Researcher: The target is the DNA specificity protein of a type I restriction modification system from Fibrobacter sp. UWS1, or possibly one domain of it.

Target sequence: MAKNRVKLNMEMKKHKLGDIGEVRMCKRILKEETNTVSGIPFFKIGTFGDVADVFISRKKFEEYKAKYSYPKKGDVLISAAGTIGRTVVFNGEEAYFQDSNIVWIENDETKVVNALLYYAYKNVKWKVSNGSTILRLYNDDLRRTEIIVPADISVQKKIASVLSVPPKLNLENFNKANKGFRQVGWLAQ

The starting minibinder, 66 residues long: MTLEEYVAELAKEEGGTGTVPRRAVAEAVLSVMKMMGIDPSTVEFDLDRLAEEAREFLEEEEEEEQ

The predicted pose of the binder on its target:
Amino acid sequence: MAKNRVKLNMEMKKHKLGDIGEVRMCKRILKEETNTVSGIPFFKIGTFGDVADVFISRKKFEEYKAKYSYPKKGDVLISAAGTIGRTVVFNGEEAYFQDSNIVWIENDETKVVNALLYYAYKNVKWKVSNGSTILRLYNDDLRRTEIIVPADISVQKKIASVLSVPPKLNLENFNKANKGFRQVGWLAQ
Amino acid sequence: MTLEEYVAELAKEEGGTGTVPRRAVAEAVLSVMKMMGIDPSTVEFDLDRLAEEAREFLEEEEEEEQ
């Protein structure tokens, strides 16, 4: 009897993702604007959630971050092609992401907190459409996707706080790419 | 450790200090995850954060009774 007195209000609510916020993506980066040596990690569908293998210049990064959509710390990034539905929480460390193939909901957290949204995404069966060339999760299908969460934001926060911290983006390869040669080791010893 | 495993462990330790609030929070989280469609047996949890939530929840309950 007394044990059940600590239960939270478990009223649940269904949301379409398109009602939580707008679908956003980074500005397109051209292949000639990338390099394999150094700079800001640029994640594509093949490296998203893993280690970036190409970079953009800081100048390009600062220009595009100032002019175009860019995720905020806590935004839940999701792959819309390749391994569709791969999900990473943006940790605020400088990185850039392939347009259209990596997207997020610009979420003001008034309906669903991002920390819980991450876990809601893990169980979604994404609608994958047969496009003209590859399978993808299209923005309209993303917007129509429904999730069920506690109606009370404070309950959402309490639930999310108990769950494990989501994996961070891996930035070690950025530093390792700058240390690729033993040539420096020979001369710098 | 999964949350389901933790609830089972707490059921065996009945009577320990702070066990009842921790079990109540863990059971509530399990219930919400199931209602969200998440298989809670596949999700790890943070023991320290669960204990903190249990402590805070107990304190809130005491304030409301006064």

Which site does it cover?

Modeller: A largely nonpolar surface. Target helices supply Leu116, Tyr119, Ala120, Asn123 and the stretch from Lys158 to Leu163. Beside them lie strand residues Met12, Val149 and Pro150, and an N-terminal loop carrying Val6, Leu8 and Met10. All structures and binding outcomes here are computed predictions, with no measurement behind them.

Researcher: Each step modifies the parent sequence, meaning the best design so far. What does binder Met33 to Leu do?

Modeller: Predicted binding is unchanged, so the parent sequence stays. Either side chain rests against target Leu163 from helix 2, suggesting that both are nonpolar enough for this spot. Binder Ala24 loses contact with target Val6 at no evident cost.

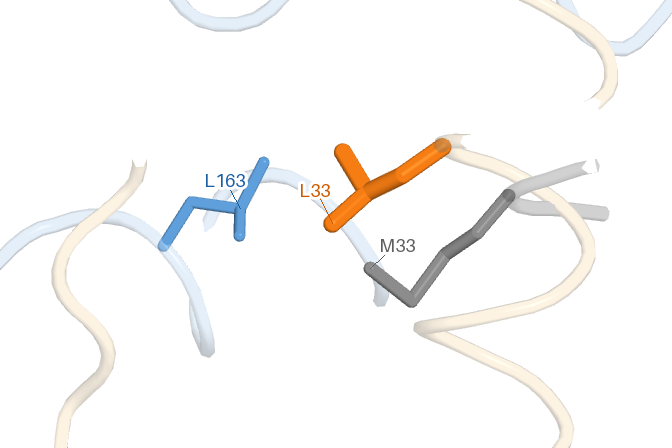
Binder Met33 to Leu beside target Leu163, with the old side chain gray, the new one orange and target residues blue. Only one of the repeated predictions is pictured each time, with dashes for its possible hydrogen bonds; the text counts only contacts that most of the models share.

Researcher: And Glu44 to Ala?

Modeller: Predicted binding holds level, and the swap is not kept. This loop position only grazes target Leu163 in either form, so its charge seems to add little.

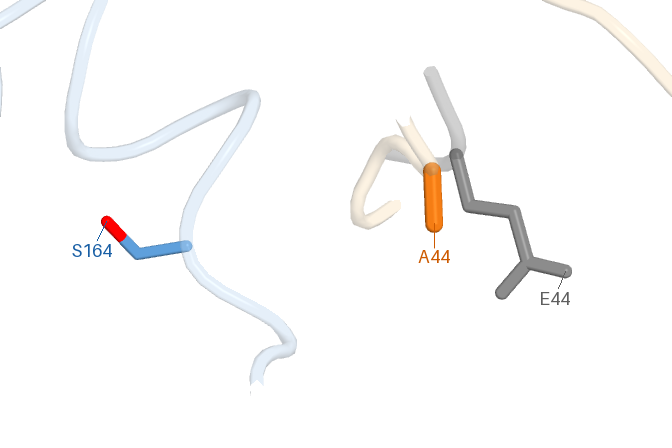
Binder Glu44 to Ala near target Ser164.

Researcher: What about Arg23 to Glu, in helix 2?

Modeller: It is predicted to diminish binding and is dropped. Neither residue holds a lasting target contact, and binder Met36 even gains one with target Pro150, so the contacts don't explain the loss.

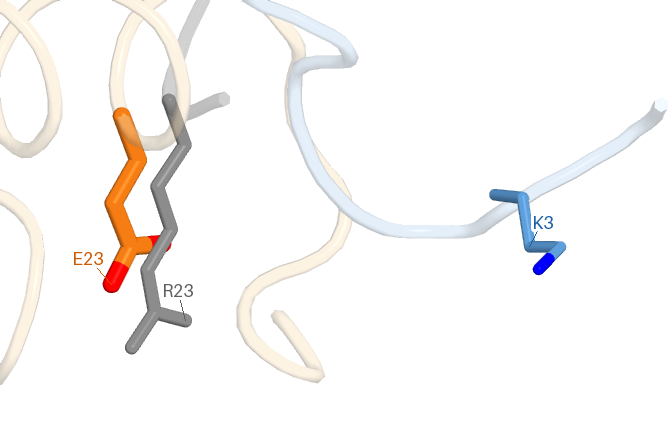
Binder Arg23 to Glu, with target Lys3.

Researcher: How does Met36 to Ile fare?

Modeller: Predicted binding is far weaker. From helix 2, methionine nestles among target Leu116, Ala120 and Val149. Isoleucine only brushes that region, and a new contact between binder Val29 and target Leu163 doesn't compensate. A shorter, branched side chain probably cannot reach in as well, so Met36 stays.

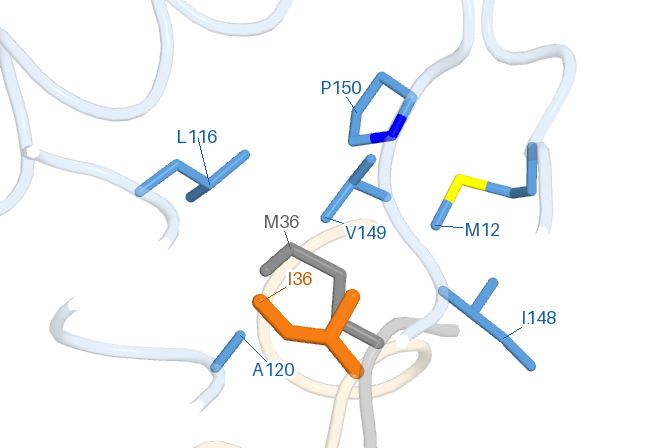
Binder Met36 to Ile among target Leu116, Ala120 and Val149.

Researcher: And Met36 to Lys?

Modeller: Predicted binding is greatly reduced, and the binder has no reliable placement. Lysine has the length, but would presumably bury a charge among nonpolar groups. The two rejected swaps suggest that this pocket needs both reach and hydrophobicity.

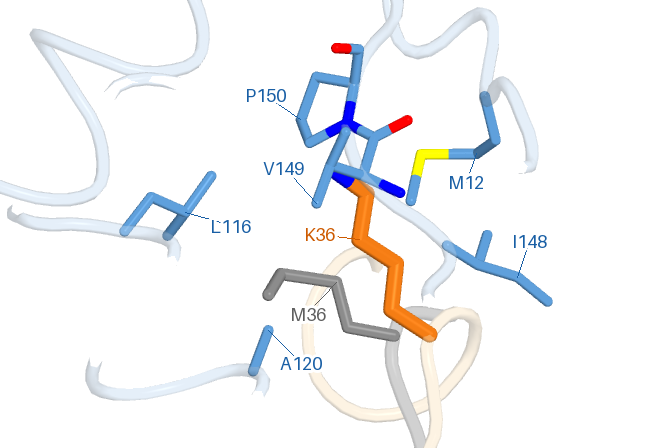
Binder Met36 to Lys, overlaid on the parent pose by target Leu116, Ala120 and Val149.

Researcher: What does Glu65 to Ala do?

Modeller: Predicted binding is about the same, and the parent sequence stands. At the end of helix 3, neither residue keeps hold of the target in this design.

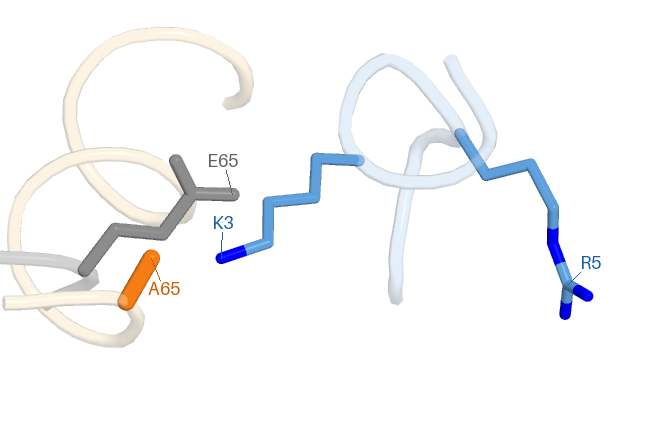
Binder Glu65 to Ala, with target Lys3 and Arg5.

Researcher: What happens with Asp46 to Met?

Modeller: The swap is predicted to diminish binding sharply, leaving the binding position uncertain, and is discarded. Asp46, in the loop before helix 3, forms a backbone-to-backbone hydrogen bond with target Val162. Methionine has the same backbone atoms, so aspartate may matter by shaping the loop that presents them.

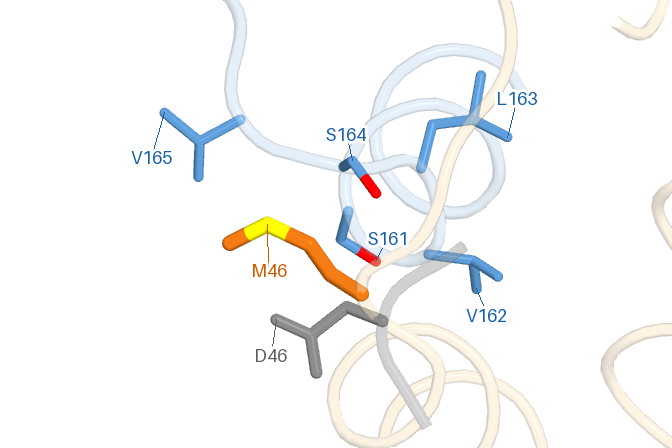
Binder Asp46 to Met, overlaid on the parent pose beside target Ser161 to Val165.

Researcher: Suppose Ile38 to Arg and Arg49 to Tyr come together?

Modeller: Predicted binding is much weaker, with no trustworthy arrangement of the complex, and both are dropped. In the parent sequence, loop residue Ile38 lies against target Tyr119 and Asn123, while Arg49 in helix 3 meets target Ser161. One swap adds charge at a nonpolar contact and the other substitutes a rigid ring, but their effects cannot be separated.

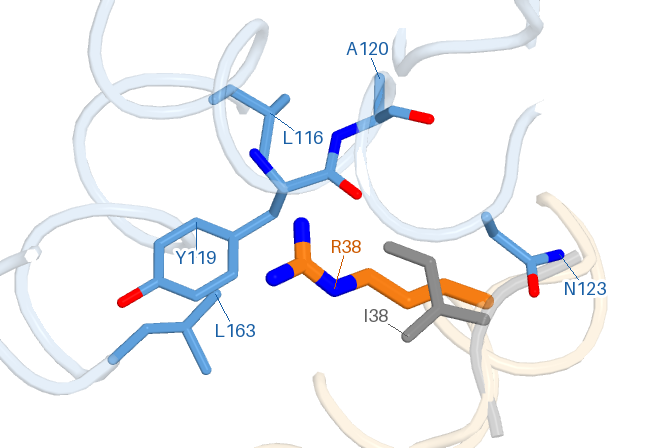
Binder Ile38 to Arg, overlaid on the parent pose near target Tyr119 and Asn123.

Researcher: And Phe45 to Ala?

Modeller: Predicted binding is reduced, so phenylalanine remains. Its ring reaches from the loop to cover target Val162, which alanine hardly meets. The likely cost is less buried nonpolar surface.

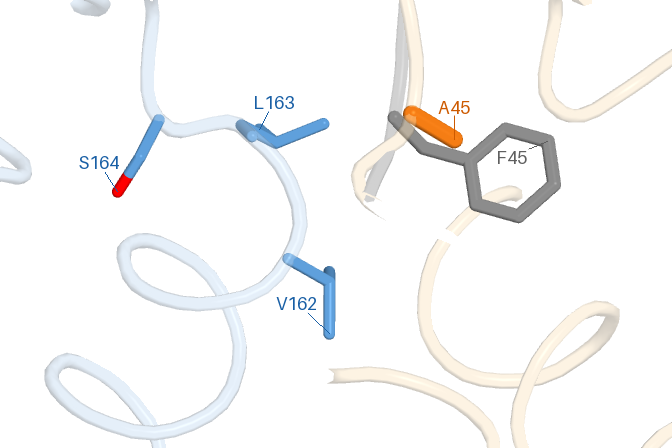
Binder Phe45 to Ala beside target Val162 and Leu163.

Researcher: What about Glu14 to Ala?

Modeller: This leaves predicted binding essentially unchanged and is not adopted. The position, in helix 1, has no persistent target contact before or after.

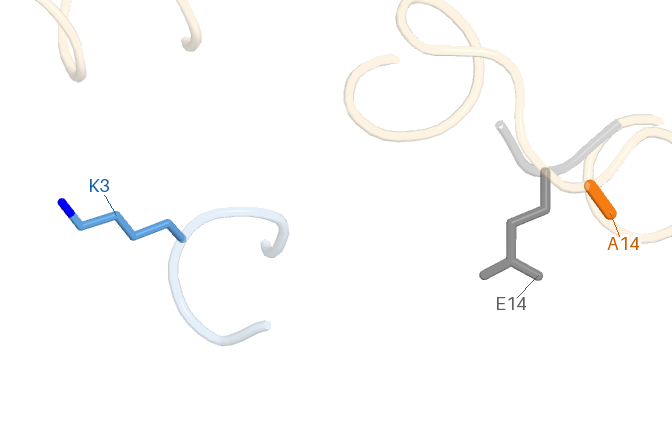
Binder Glu14 to Ala, with target Lys3.

Researcher: How does Asp46 to Val turn out?

Modeller: Predicted binding is far weaker, and again no dependable complex emerges to show the backbone bond to target Val162. Both flexible and branched nonpolar replacements fare badly. Aspartate often caps the start of a helix, which neither can do, though that role is only an inference here. Asp46 stays.

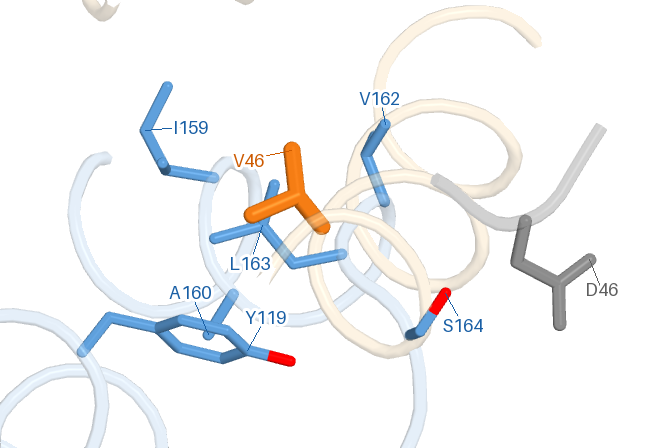
Binder Asp46 to Val, overlaid on the parent pose near target Val162 and Leu163.

Researcher: And Val29 to Arg?

Modeller: It is predicted to diminish binding severely and is rejected. Valine in helix 2 fits against target Ile159 and Val162, whereas the arginine variant cannot be placed with confidence. A long, charged side chain probably has neither room nor a polar partner there.

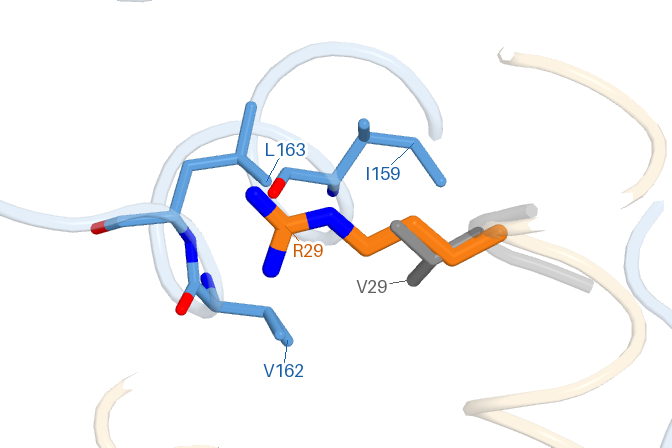
Binder Val29 to Arg, overlaid on the parent pose by target Ile159, Val162 and Leu163.

Researcher: What does Phe57 to Ile do?

Modeller: Predicted binding is much reduced, with the binder's position in doubt, so Phe57 is retained. Its ring extends from helix 3 to target Val6 and Leu8. Isoleucine is also nonpolar, which suggests that the ring's size and flat shape matter.

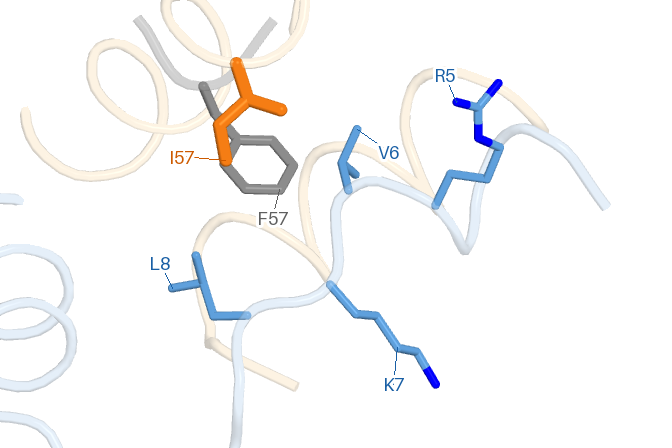
Binder Phe57 to Ile, overlaid on the parent pose beside target Val6 and Leu8.

Researcher: And Thr2 to Ser?

Modeller: Predicted binding is improved, and this becomes the parent sequence. Neither residue at this loop position steadily touches the target, but the pose shifts. Binder Leu3 and Tyr6 now meet target Met10 and Val6, respectively, and binder Glu4 forms a salt bridge with target Lys158. Binder Ala24 leaves target Val6, binder Gly37 loses its hydrogen bond to target Asn123, and binder Glu53 stops leaning on target Lys158. The benefit appears indirect, and why serine prompts it is unclear.

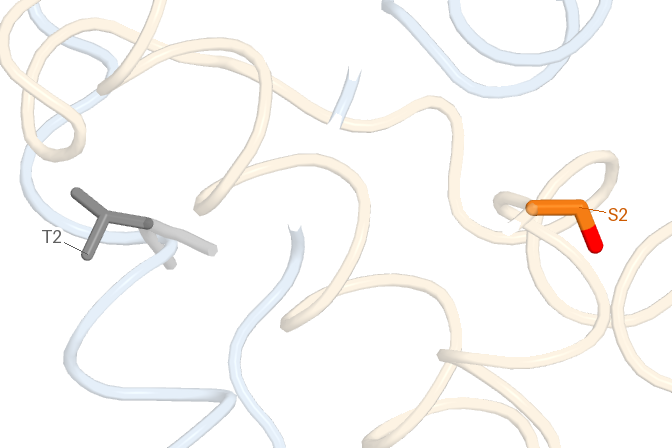
Binder Thr2 to Ser, with the old binder overlaid on the new pose.

Researcher: What about Arg49 to Lys?

Modeller: Predicted binding is far weaker, despite the conserved charge, and arginine stays. It skims target Ser161 and Val162, while lysine settles against Ser161. The pose moves, bringing binder Val43 to target Leu163 but pulling binder Leu3 and Tyr6 off the target's N-terminal loop. Those losses may explain the drop. Arginine's broad guanidinium group may help hold the arrangement, and neither lysine nor the earlier tyrosine has one.

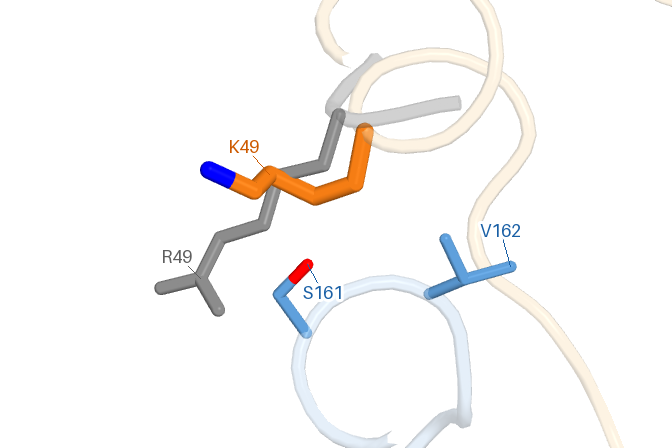
Binder Arg49 to Lys by target Ser161 and Val162, with the old binder overlaid on the new pose.

Researcher: How does Val20 to Ser fare?

Modeller: It is predicted to boost binding and joins the parent sequence. Valine, in the loop before helix 2, has no stable target contact, and serine just brushes target Asn4. As the pose shifts, binder Thr19 makes a backbone hydrogen bond to that asparagine, binder Pro21 rests against it, and binder Ala28 meets target Val6. The contacts gained with Ser2 disappear. A small polar residue may let this loop approach the target more easily.

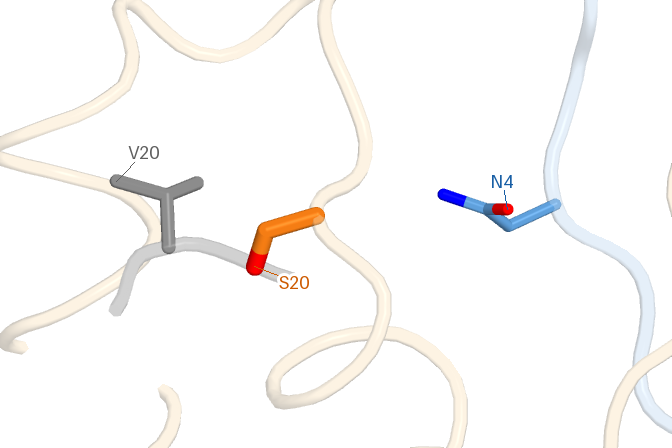
Binder Val20 to Ser near target Asn4, with the old binder overlaid on the new pose.

Researcher: And Leu50 to Val with Glu53 to Leu, both in helix 3?

Modeller: Predicted binding is stronger, and both are kept. Position 50 holds its contact with target Val162, while position 53 moves from target Ser161 and Val162 to Lys158, plausibly along lysine's nonpolar stem. Binder Ala24 regains target Val6, and binder Val43 meets target Tyr119 and Leu163. The contacts that Thr19, Pro21 and Ala28 gained in the previous step are lost. Neither swap can be credited alone.

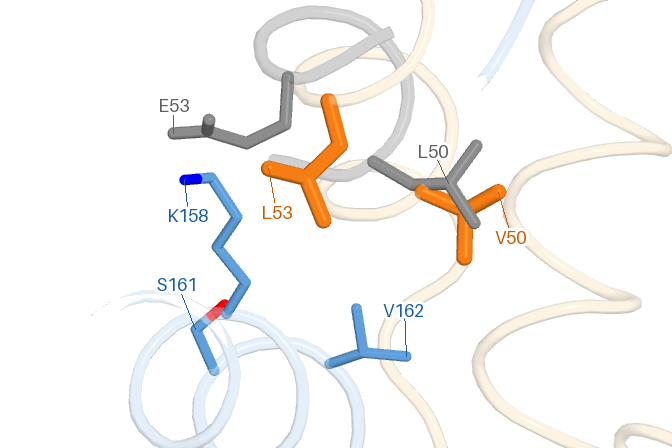
Binder Leu50 to Val and Glu53 to Leu beside target Lys158, Ser161 and Val162.

Researcher: Which design is best overall?

Modeller: This one, carrying Ser2, Ser20, Val50 and Leu53. Its predicted binding is far stronger than the starting design's, and its interface is modelled with confidence.

Final sequence: MSLEEYVAELAKEEGGTGTSPRRAVAEAVLSVMKMMGIDPSTVEFDLDRVAELAREFLEEEEEEEQ

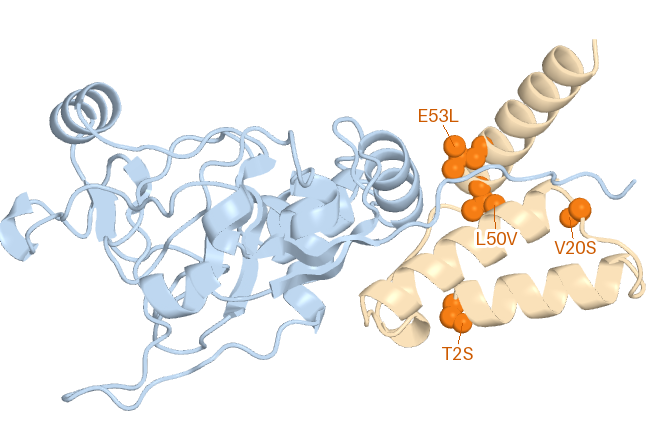
The final complex, with the target pale blue, the binder pale orange and side chains that differ from the start as orange spheres.

Researcher: So what does this target want from a binder?

Modeller: The predictions favor a closely fitted nonpolar interface. Binder Met36 supplies a long, uncharged side chain for target Leu116, Ala120 and Val149. Binder Val29 offers a compact one for target Ile159 and Val162, and binder position 33 takes methionine or leucine against target Leu163. Aromatic rings suit binder position 45, over target Val162, and position 57, over target Val6 and Leu8. Binder Val32, Ile38 and Val43 extend this surface, though none is tested alone.

Among polar binder residues, the predictions favor Asp46, whose backbone bonds to target Val162, and Arg49, which hydrogen-bonds to target Ser161 in the final model. Serines at binder positions 2 and 20 seem to help indirectly, and Val50 with Leu53 is favored as a pair. Binder Glu61, Glu64 and Glu65 end up in salt bridges with target Arg5, Lys7 and Lys3, but their value is unestablished.

The predictions argue against charge at binder positions 29 and 36, shorter side chains at 36, 45 and 57, nonpolar residues at 46, lysine at 49 and glutamate at 23.